The starting design is a 69-residue helical minibinder that rests its first and third helices against the ribonuclease P protein component from Helicobacter.

Target sequence: MDMLKTKAEFDFIYKKGFYRHSKEFVLYVYRDKILDSTSKLGLKLGLSVSKKVGNAVKRNLIKRRIKALFQEFEKTLSLIGCRIVFVAKEGVYLLSFQDLRKNILDCLSFVLHKLGGQKI

Starting design: MNIDDDEFKEAMQMKRELVLELAESGKISPETTKKMLYYFNKMLNSPPDSDDYDFYQELFQELLEEVDD

Structure prediction before any mutation:
């Protein structure tokens, strides 16, 4: 799993990604087309956690929790060739870790079903 | 519903500009351009957590992926 770093990398996903809303966050999901065996196919994750969400301590805690969850999901789901932006909303830090995990997994399952259905 | 998020508004603007750029460059036909803008406007006029938004986003995304890249 690699982290997105540049504005251009985020803007690509905002522009071309599939949007999914939750009460506490938003996901944008882009899946690269797998054209050959030379493709670099790890999950690429971007985190958008504005100052409106909380102070620096709270923002760092959320970033760590989200990184840990997406590292788990990369192992347990087919996120090969995915580029994802997670956008935190106010109140995201009030969720328990298990509720956050469940809500993200529900959004991912929805989006992957929509994108996966296109291959069939 | 959080339809007023700044990131969402900017992302929607970028999607609109992408369609117009594809049309201007000739990468999509006038017919495809009309379809993509129609689906985009339906998304814009629907709550982001609604079934209508999900339906029109899927149609928009299918056309975007066919342009390809």
């Amino acid at each position: 799993m690699d982290m997105l770093k540049t504005k251009a990398e985020f803007d690509f996903i905002y522009k071309k990604g599939f949007y999914r809303h939750s009460k506490e966050f938003v996901l944008y999901v882009y899946r690269d087309k797998i054209l050959d065996s030379t493709s670099k196919l790890g999950l690429k994750l971007g985190l958008s956690v504005s100052k409106k969400v909380g102070n620096a301590v709270k923002r760092n805690l959320i970033k760590r929790r989200i990184k840990a969850l997406f590292q788990e999901f990369e192992k347990t789901l087919s996120l090969i060739g995915c580029r994802i932006v997670f956008v935190a909303k106010e109140g995201v830090y009030l969720l328990s870790f298990q509720d956050l995990r469940k809500n993200i997994l529900d959004c991912l399952s929805f989006v992957l079903h929509k994108l996966g259905g296109q291959k069939i | 519903m959080n339809i007023d998020d700044d990131e969402f508004k900017e992302a929607m603007q970028m999607k609109r500009e992408l369609v117009l750029e594809l049309a201007e460059s000739g990468k999509i036909s006038p017919e495809t351009t009309k379809k993509m803008l129609y689906y985009f406007n339906k998304m814009l006029n629907s709550p982001p957590d609604s079934d209508d938004y999900d339906f029109y986003q899927e149609l928009f995304q299918e056309l975007l992926e066919e342009v390809d890249d």

All structures and binding effects here are computed, not measured, and may be mistaken.

On binder helix 1, F8 lies against target Y19, and A11 against target Y14 and Y28, while K15 hydrogen-bonds to the target backbone. On helix 3, Q57 and Q61 also bond to that backbone, and D54 and E58 form salt bridges with target R20 and K114, respectively.

Each mutant is built from and compared with the template, the best design so far. Residues belong to the binder unless marked as the target's.

## Mutant 1

Problem: Do Q57L, E62T and E65Q make this a weaker binder?

Solution: Yes, it is predicted to be far weaker, and it cannot be placed reliably on the target. In the template, Q57 lies against target F18 and Y19 and hydrogen-bonds to the latter's backbone, which a leucine side chain cannot do. That seems the likeliest cost, since E62 has no stable contact and E65 bonds to target K33 through its own backbone.

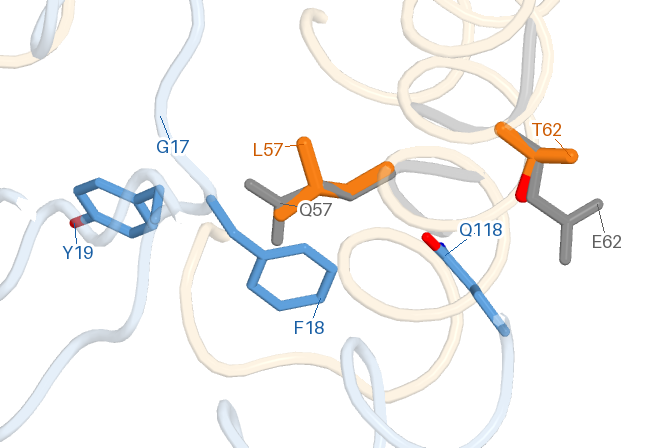
Q57L and E62T overlaid on the template's pose near target F18 and Y19, with old side chains gray, new ones orange and target residues blue. Only one of the repeated predictions is pictured each time, with dashes for its possible hydrogen bonds; the text follows the consensus of the predictions, so the two can differ.

## Mutant 2

Problem: Does the mutant with N2D, D6S and E58Q bind less well than the template?

Solution: Yes, less well in the prediction, and its placement is uncertain. N2 and D6 only graze the target. E58Q removes the charge that pairs with target K114, which may matter more.

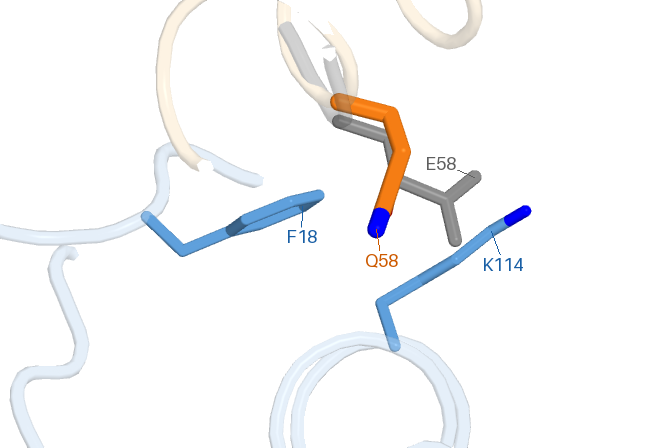
E58Q beside target F18 and K114.

## Mutant 3

Problem: Are F8Y, Q57H and D69F together neutral for binding?

Solution: No, they are predicted to be highly detrimental, with no dependable binding arrangement. Both F8 and Q57 touch target Y19 in the template, so disturbing that patch is a plausible cause. The terminal D69 only brushes target K33.

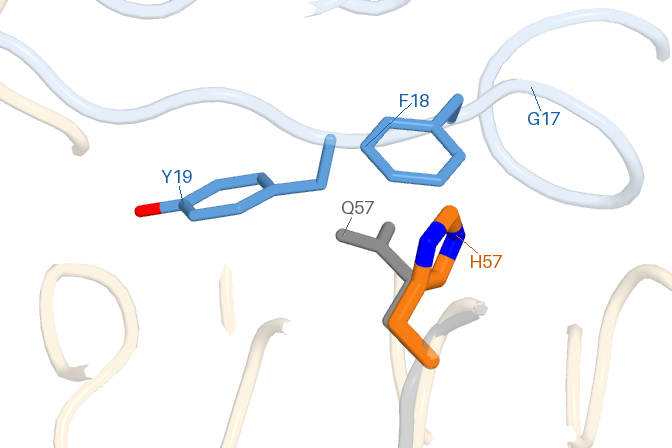
Q57H overlaid on the template's pose near target G17, F18 and Y19.

## Mutant 4

Problem: Does D69N improve binding, or is it a liability?

Solution: It improves predicted binding and enters the template. The substitution removes a negative charge at the binder's end, yet either residue merely skims target K33. Elsewhere, E7 gains a hydrogen bond to target S48. The local contacts do not explain the improvement.

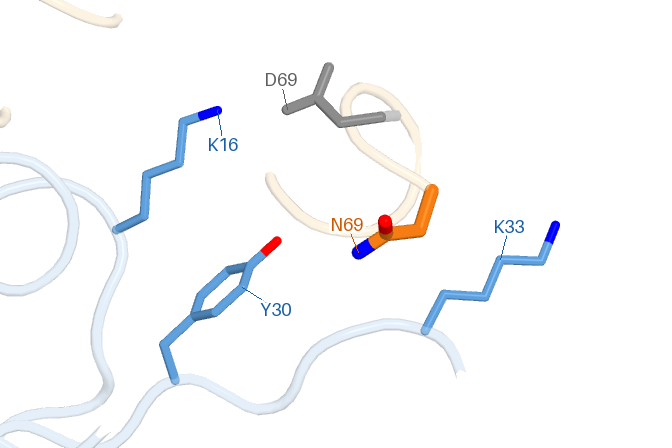
D69N with target K16, Y30 and K33.

## Mutant 5

Problem: Does the mutant with M14E, D54M and L64I outperform the template?

Solution: No, it is predicted to underperform badly, with no clear position on the target. M14 lies against target D11 and K15, so glutamate there may be repelled by the aspartate. D54M removes the charge paired with target R20, and L64I reshapes a side chain touching target K16. Any of these could contribute.

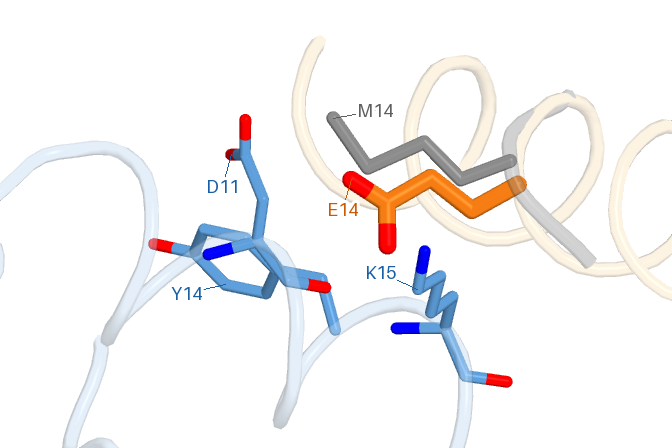
M14E overlaid on the template's pose near target D11, Y14 and K15.

## Mutant 6

Problem: Do D49N, Y53E and Q61H weaken binding?

Solution: No, predicted binding is much stronger, in fact, and all three join the template. In the loop before helix 3, N49 keeps the contact with target H21, adds a hydrogen bond to its backbone and reaches target R20. Where Y53 simply rests on target Y19, E53 hydrogen-bonds to both target Y19 and H21. H61 gives up a bond to the backbone of target K16, but keeps target F18 and adds target L115.

The binder also shifts, bringing F8 against target H21 and V26 and M12 against target Y19, while E7 loses its bond to target S48. Better polar pairing around target Y19 and H21 may explain the gain, though no substitution is tested alone.

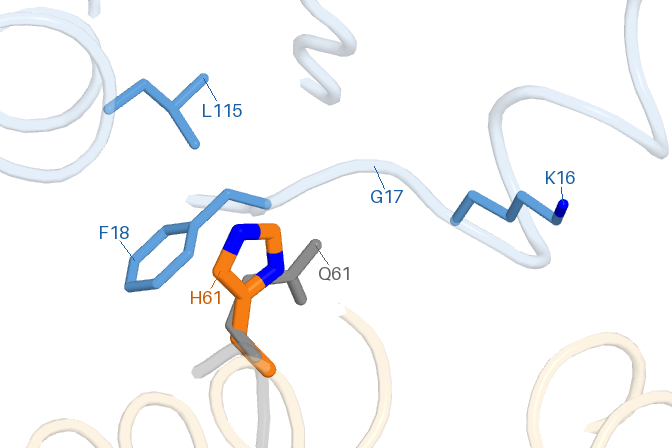
Q61H among target K16, G17, F18 and L115.

## Mutant 7

Problem: With D5Q, L18D and E21Y, does the binder hold the target less well?

Solution: Yes, it is expected to bind less well. D18 gains a salt bridge to target K16, but Y21 loses the one E21 makes to target K15, and position 5 loses only a glancing contact. The new charge pair apparently fails to make up for the old one and for leucine's nonpolar bulk against those lysines.

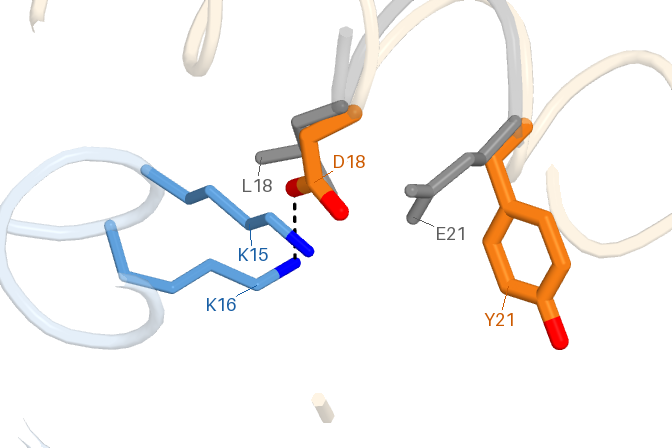
L18D and E21Y beside target K15 and K16.

## Mutant 8

Problem: Is the combination of D4K, A11L and M14K neutral?

Solution: No, it is predicted to be beneficial, and all three are carried forward. K4 reaches target H21, and the larger L11 keeps target Y14 while exchanging target Y28 for V87. K14 preserves methionine's packing and adds a salt bridge to target D11, despite the like charge of target K7 nearby. Elsewhere, D5 pairs with target K52. The new charge pairs and the larger nonpolar side chain may share the credit.

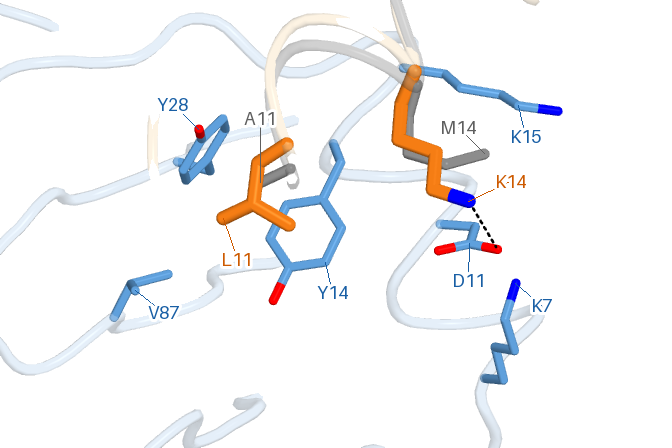
M14K and A11L with target K7, D11, Y14, Y28 and V87.

## Mutant 9

Problem: Do M1I, L11G and E21M help binding, or are they a liability?

Solution: They are a predicted liability. Glycine has no side chain to replace leucine against target Y14 and V87, and it tends to destabilize helices. M21 also loses the salt bridge to target K15. Both probably matter more than the faint contacts lost at position 1.

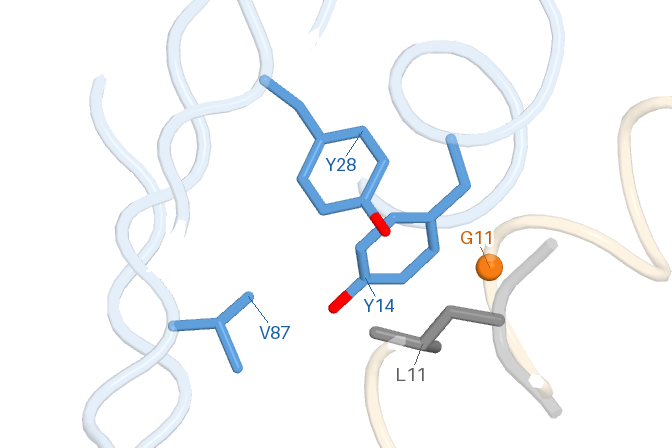
L11G beside target Y14, Y28 and V87.

## Mutant 10

Problem: Do L11F, K14W and Q57V let the binder outperform the template?

Solution: No, its computed binding falls far short. All three new side chains keep the same packing partners, but W14 loses the salt bridge to target D11 and V57 the hydrogen bond to the backbone of target Y19. This suggests that packing alone cannot replace those polar interactions.

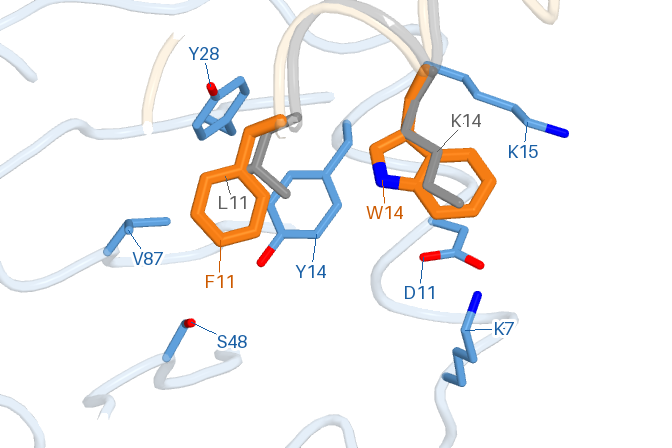
K14W and L11F with target D11, Y14, K15 and V87.

## Mutant 11

Problem: Is the binder weaker with D5S, N49A and E58F?

Solution: Yes, it is modelled as weaker. The salt bridges from D5 to target K52 and from E58 to target K114 disappear, as does the bond from N49 to the backbone of target H21. The replacements make little contact, so the losses probably go uncompensated.

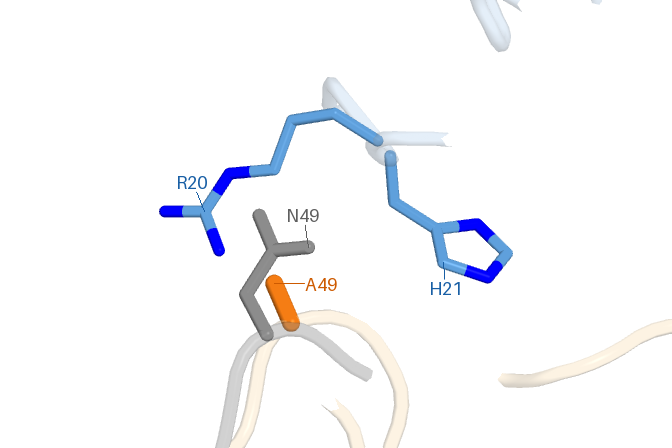
N49A beside target R20 and H21.

## Mutant 12

Problem: Does the mutant with M43L, E53Y and D68Y bind less well than the template?

Solution: Yes, far less well by prediction, and no trustworthy arrangement emerges. In the template, M43 on helix 2 touches target Y19, E53 bonds to target Y19 and H21, and D68 pairs with target K16. Exchanging two carboxylates for bulky rings plausibly disrupts these polar links.

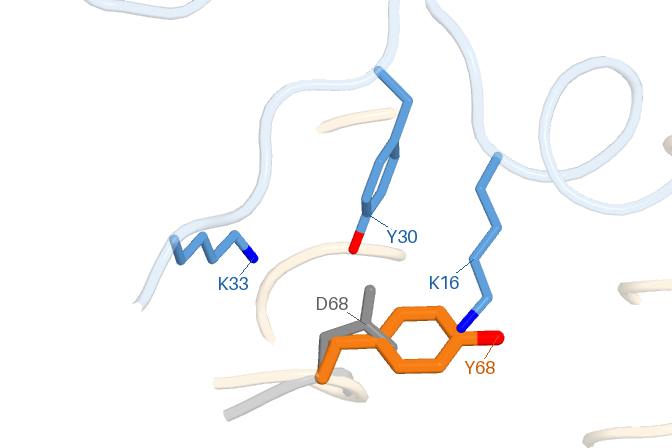
D68Y overlaid on the template's pose near target K16, Y30 and K33.

## Mutant 13

Problem: Are L18F, E53Y and D54V neutral as far as binding goes?

Solution: No, the computed effect is severely detrimental, and the binder's position is unresolved. L18F adds bulk beside target K15 and K16, and D54V removes the partner of target R20. E53Y again accompanies a large loss, hinting that glutamate matters here, although the starting design does accommodate tyrosine.

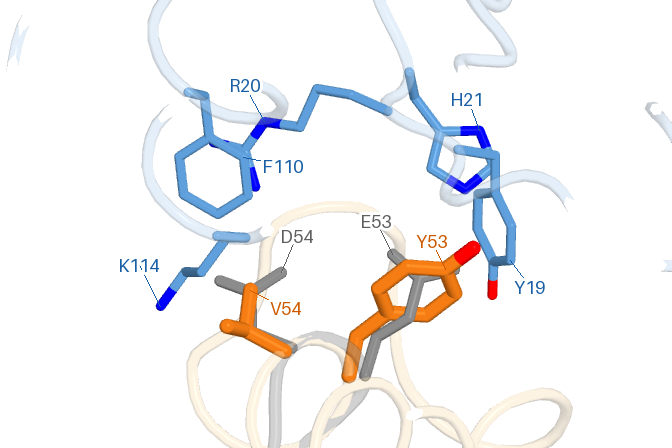
E53Y and D54V overlaid on the template's pose near target Y19, R20, H21 and F110.

## Mutant 14

Problem: Is E17T an improvement or a liability?

Solution: Neither; it is predicted to be about neutral, and the template keeps E17. Glutamate only grazes target K15, and threonine makes no lasting contact. K14 also loses its packing against target K15, apparently at little cost.

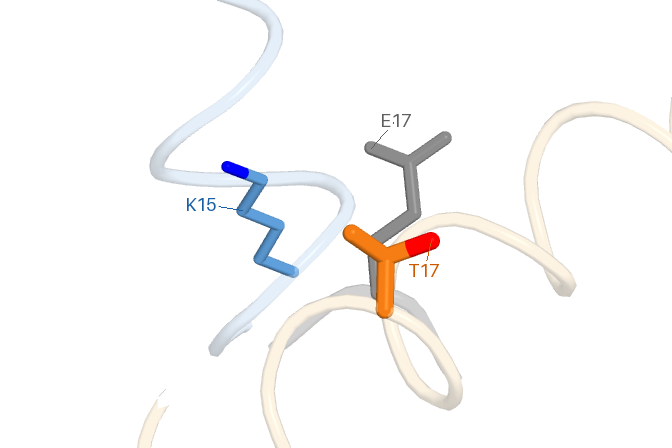
E17T near target K15.

## Mutant 15

Problem: Does the mutant with E7N, K15E and E58D outperform the template?

Solution: No, it greatly underperforms in the prediction and has no reliable placement. Binder K15 bonds to the backbone of target Y14, K15 and G17, probably by donating hydrogen bonds to carbonyl oxygens, which glutamate would repel. E7N also removes the charge paired with target K52, and E58D shortens the reach toward target K114.

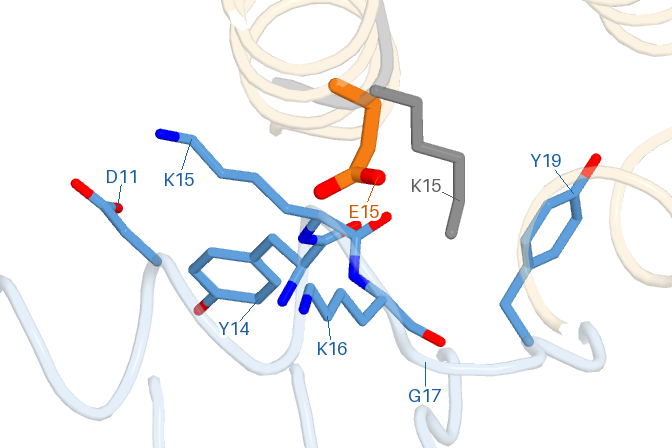
K15E overlaid on the template's pose near target Y14, K15, G17 and Y19.

## Mutant 16

Problem: Do E7N, F8H and E21K give a weaker binder?

Solution: Yes, weaker binding is expected. H8 retains phenylalanine's packing partners and adds hydrogen bonds to target H21 and Y28. However, N7 and K21 lose the salt bridges to target K52 and K15, respectively. Those losses may outweigh the new bonds, but histidine's own effect is unknown.

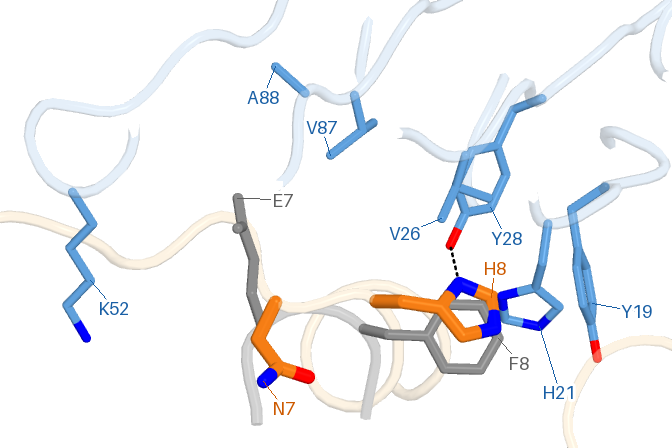
F8H and E7N with target Y19, H21, V26, Y28 and K52.

## Mutant 17

Problem: With K14M, H61Q and L64W, does the mutant bind less well?

Solution: Yes, less well as modelled. M14 packs as lysine does but cannot form the salt bridge to target D11. Q61 regains its bond to the backbone of target K16 while losing target L115, and W64 still touches target K16. The two reversions are consistent with a preference for K14 and H61, though the tryptophan could also be responsible.

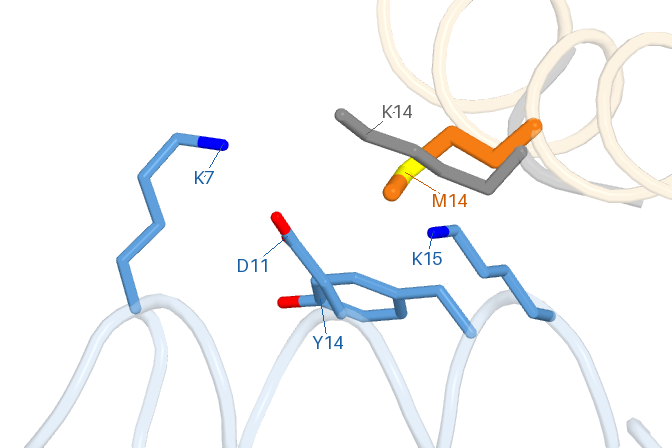
K14M among target K7, D11, Y14 and K15.

## Mutant 18

Problem: Do E17L, M43F and Q57H amount to a neutral change?

Solution: No, they are predicted to be strongly detrimental. L17 makes no stable contact, and F43 still meets target Y19. H57 stays against target F18 and Y19 but loses the backbone hydrogen bond, while several contacts from the binder's N-terminal region also disappear. Every mutant replacing Q57 fares much worse, which points to that bond without isolating it.

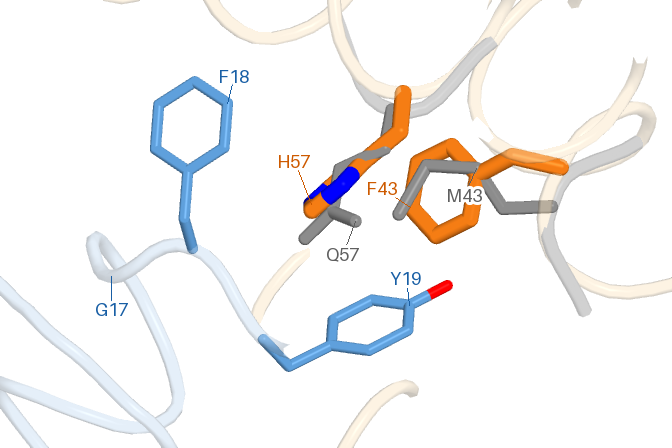
Q57H and M43F beside target G17, F18 and Y19.

## What the target wants

The best design is mutant 8, which carries D4K, A11L, M14K, D49N, Y53E, Q61H and D69N. It is predicted to bind far better than the starting design, with a confidently modelled interface.

Final design: MNIKDDEFKELMQKKRELVLELAESGKISPETTKKMLYYFNKMLNSPPNSDDEDFYQELFHELLEEVDN

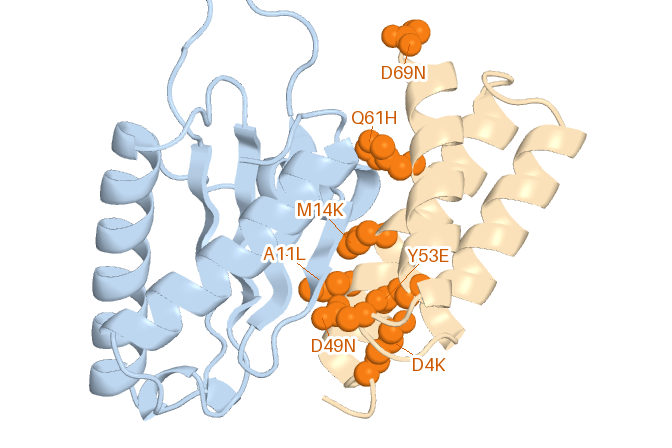
The final complex, with the target pale blue, the binder pale orange and side chains that differ from the start as orange spheres.

The predictions favor a binder that combines packing with hydrogen bonds along the target strand from F18 to H21. That means glutamine at 57 and asparagine at 49 to meet the backbone, glutamate at 53 to bond to target Y19 and H21, and rings at 8 and 61 to cover the neighboring surface. On helix 1, they favor leucine at 11 and 18 for packing, lysine at 14 opposite target D11, and lysine at 15 against the target backbone.

Around this core, the predictions favor acidic side chains facing the target's positive charges: D5 and E7 for target K52, E21 for target K15, D54 for target R20, E58 for target K114 and D68 for target K16. Position 69 does better as asparagine than as aspartate, and position 17 tolerates threonine.

Most of these preferences are inferred from grouped substitutions. With that caution, the predictions argue against replacing Q57, reversing the charge at 15, putting glycine at 11, or trading salt bridges and hydrogen bonds for nonpolar bulk.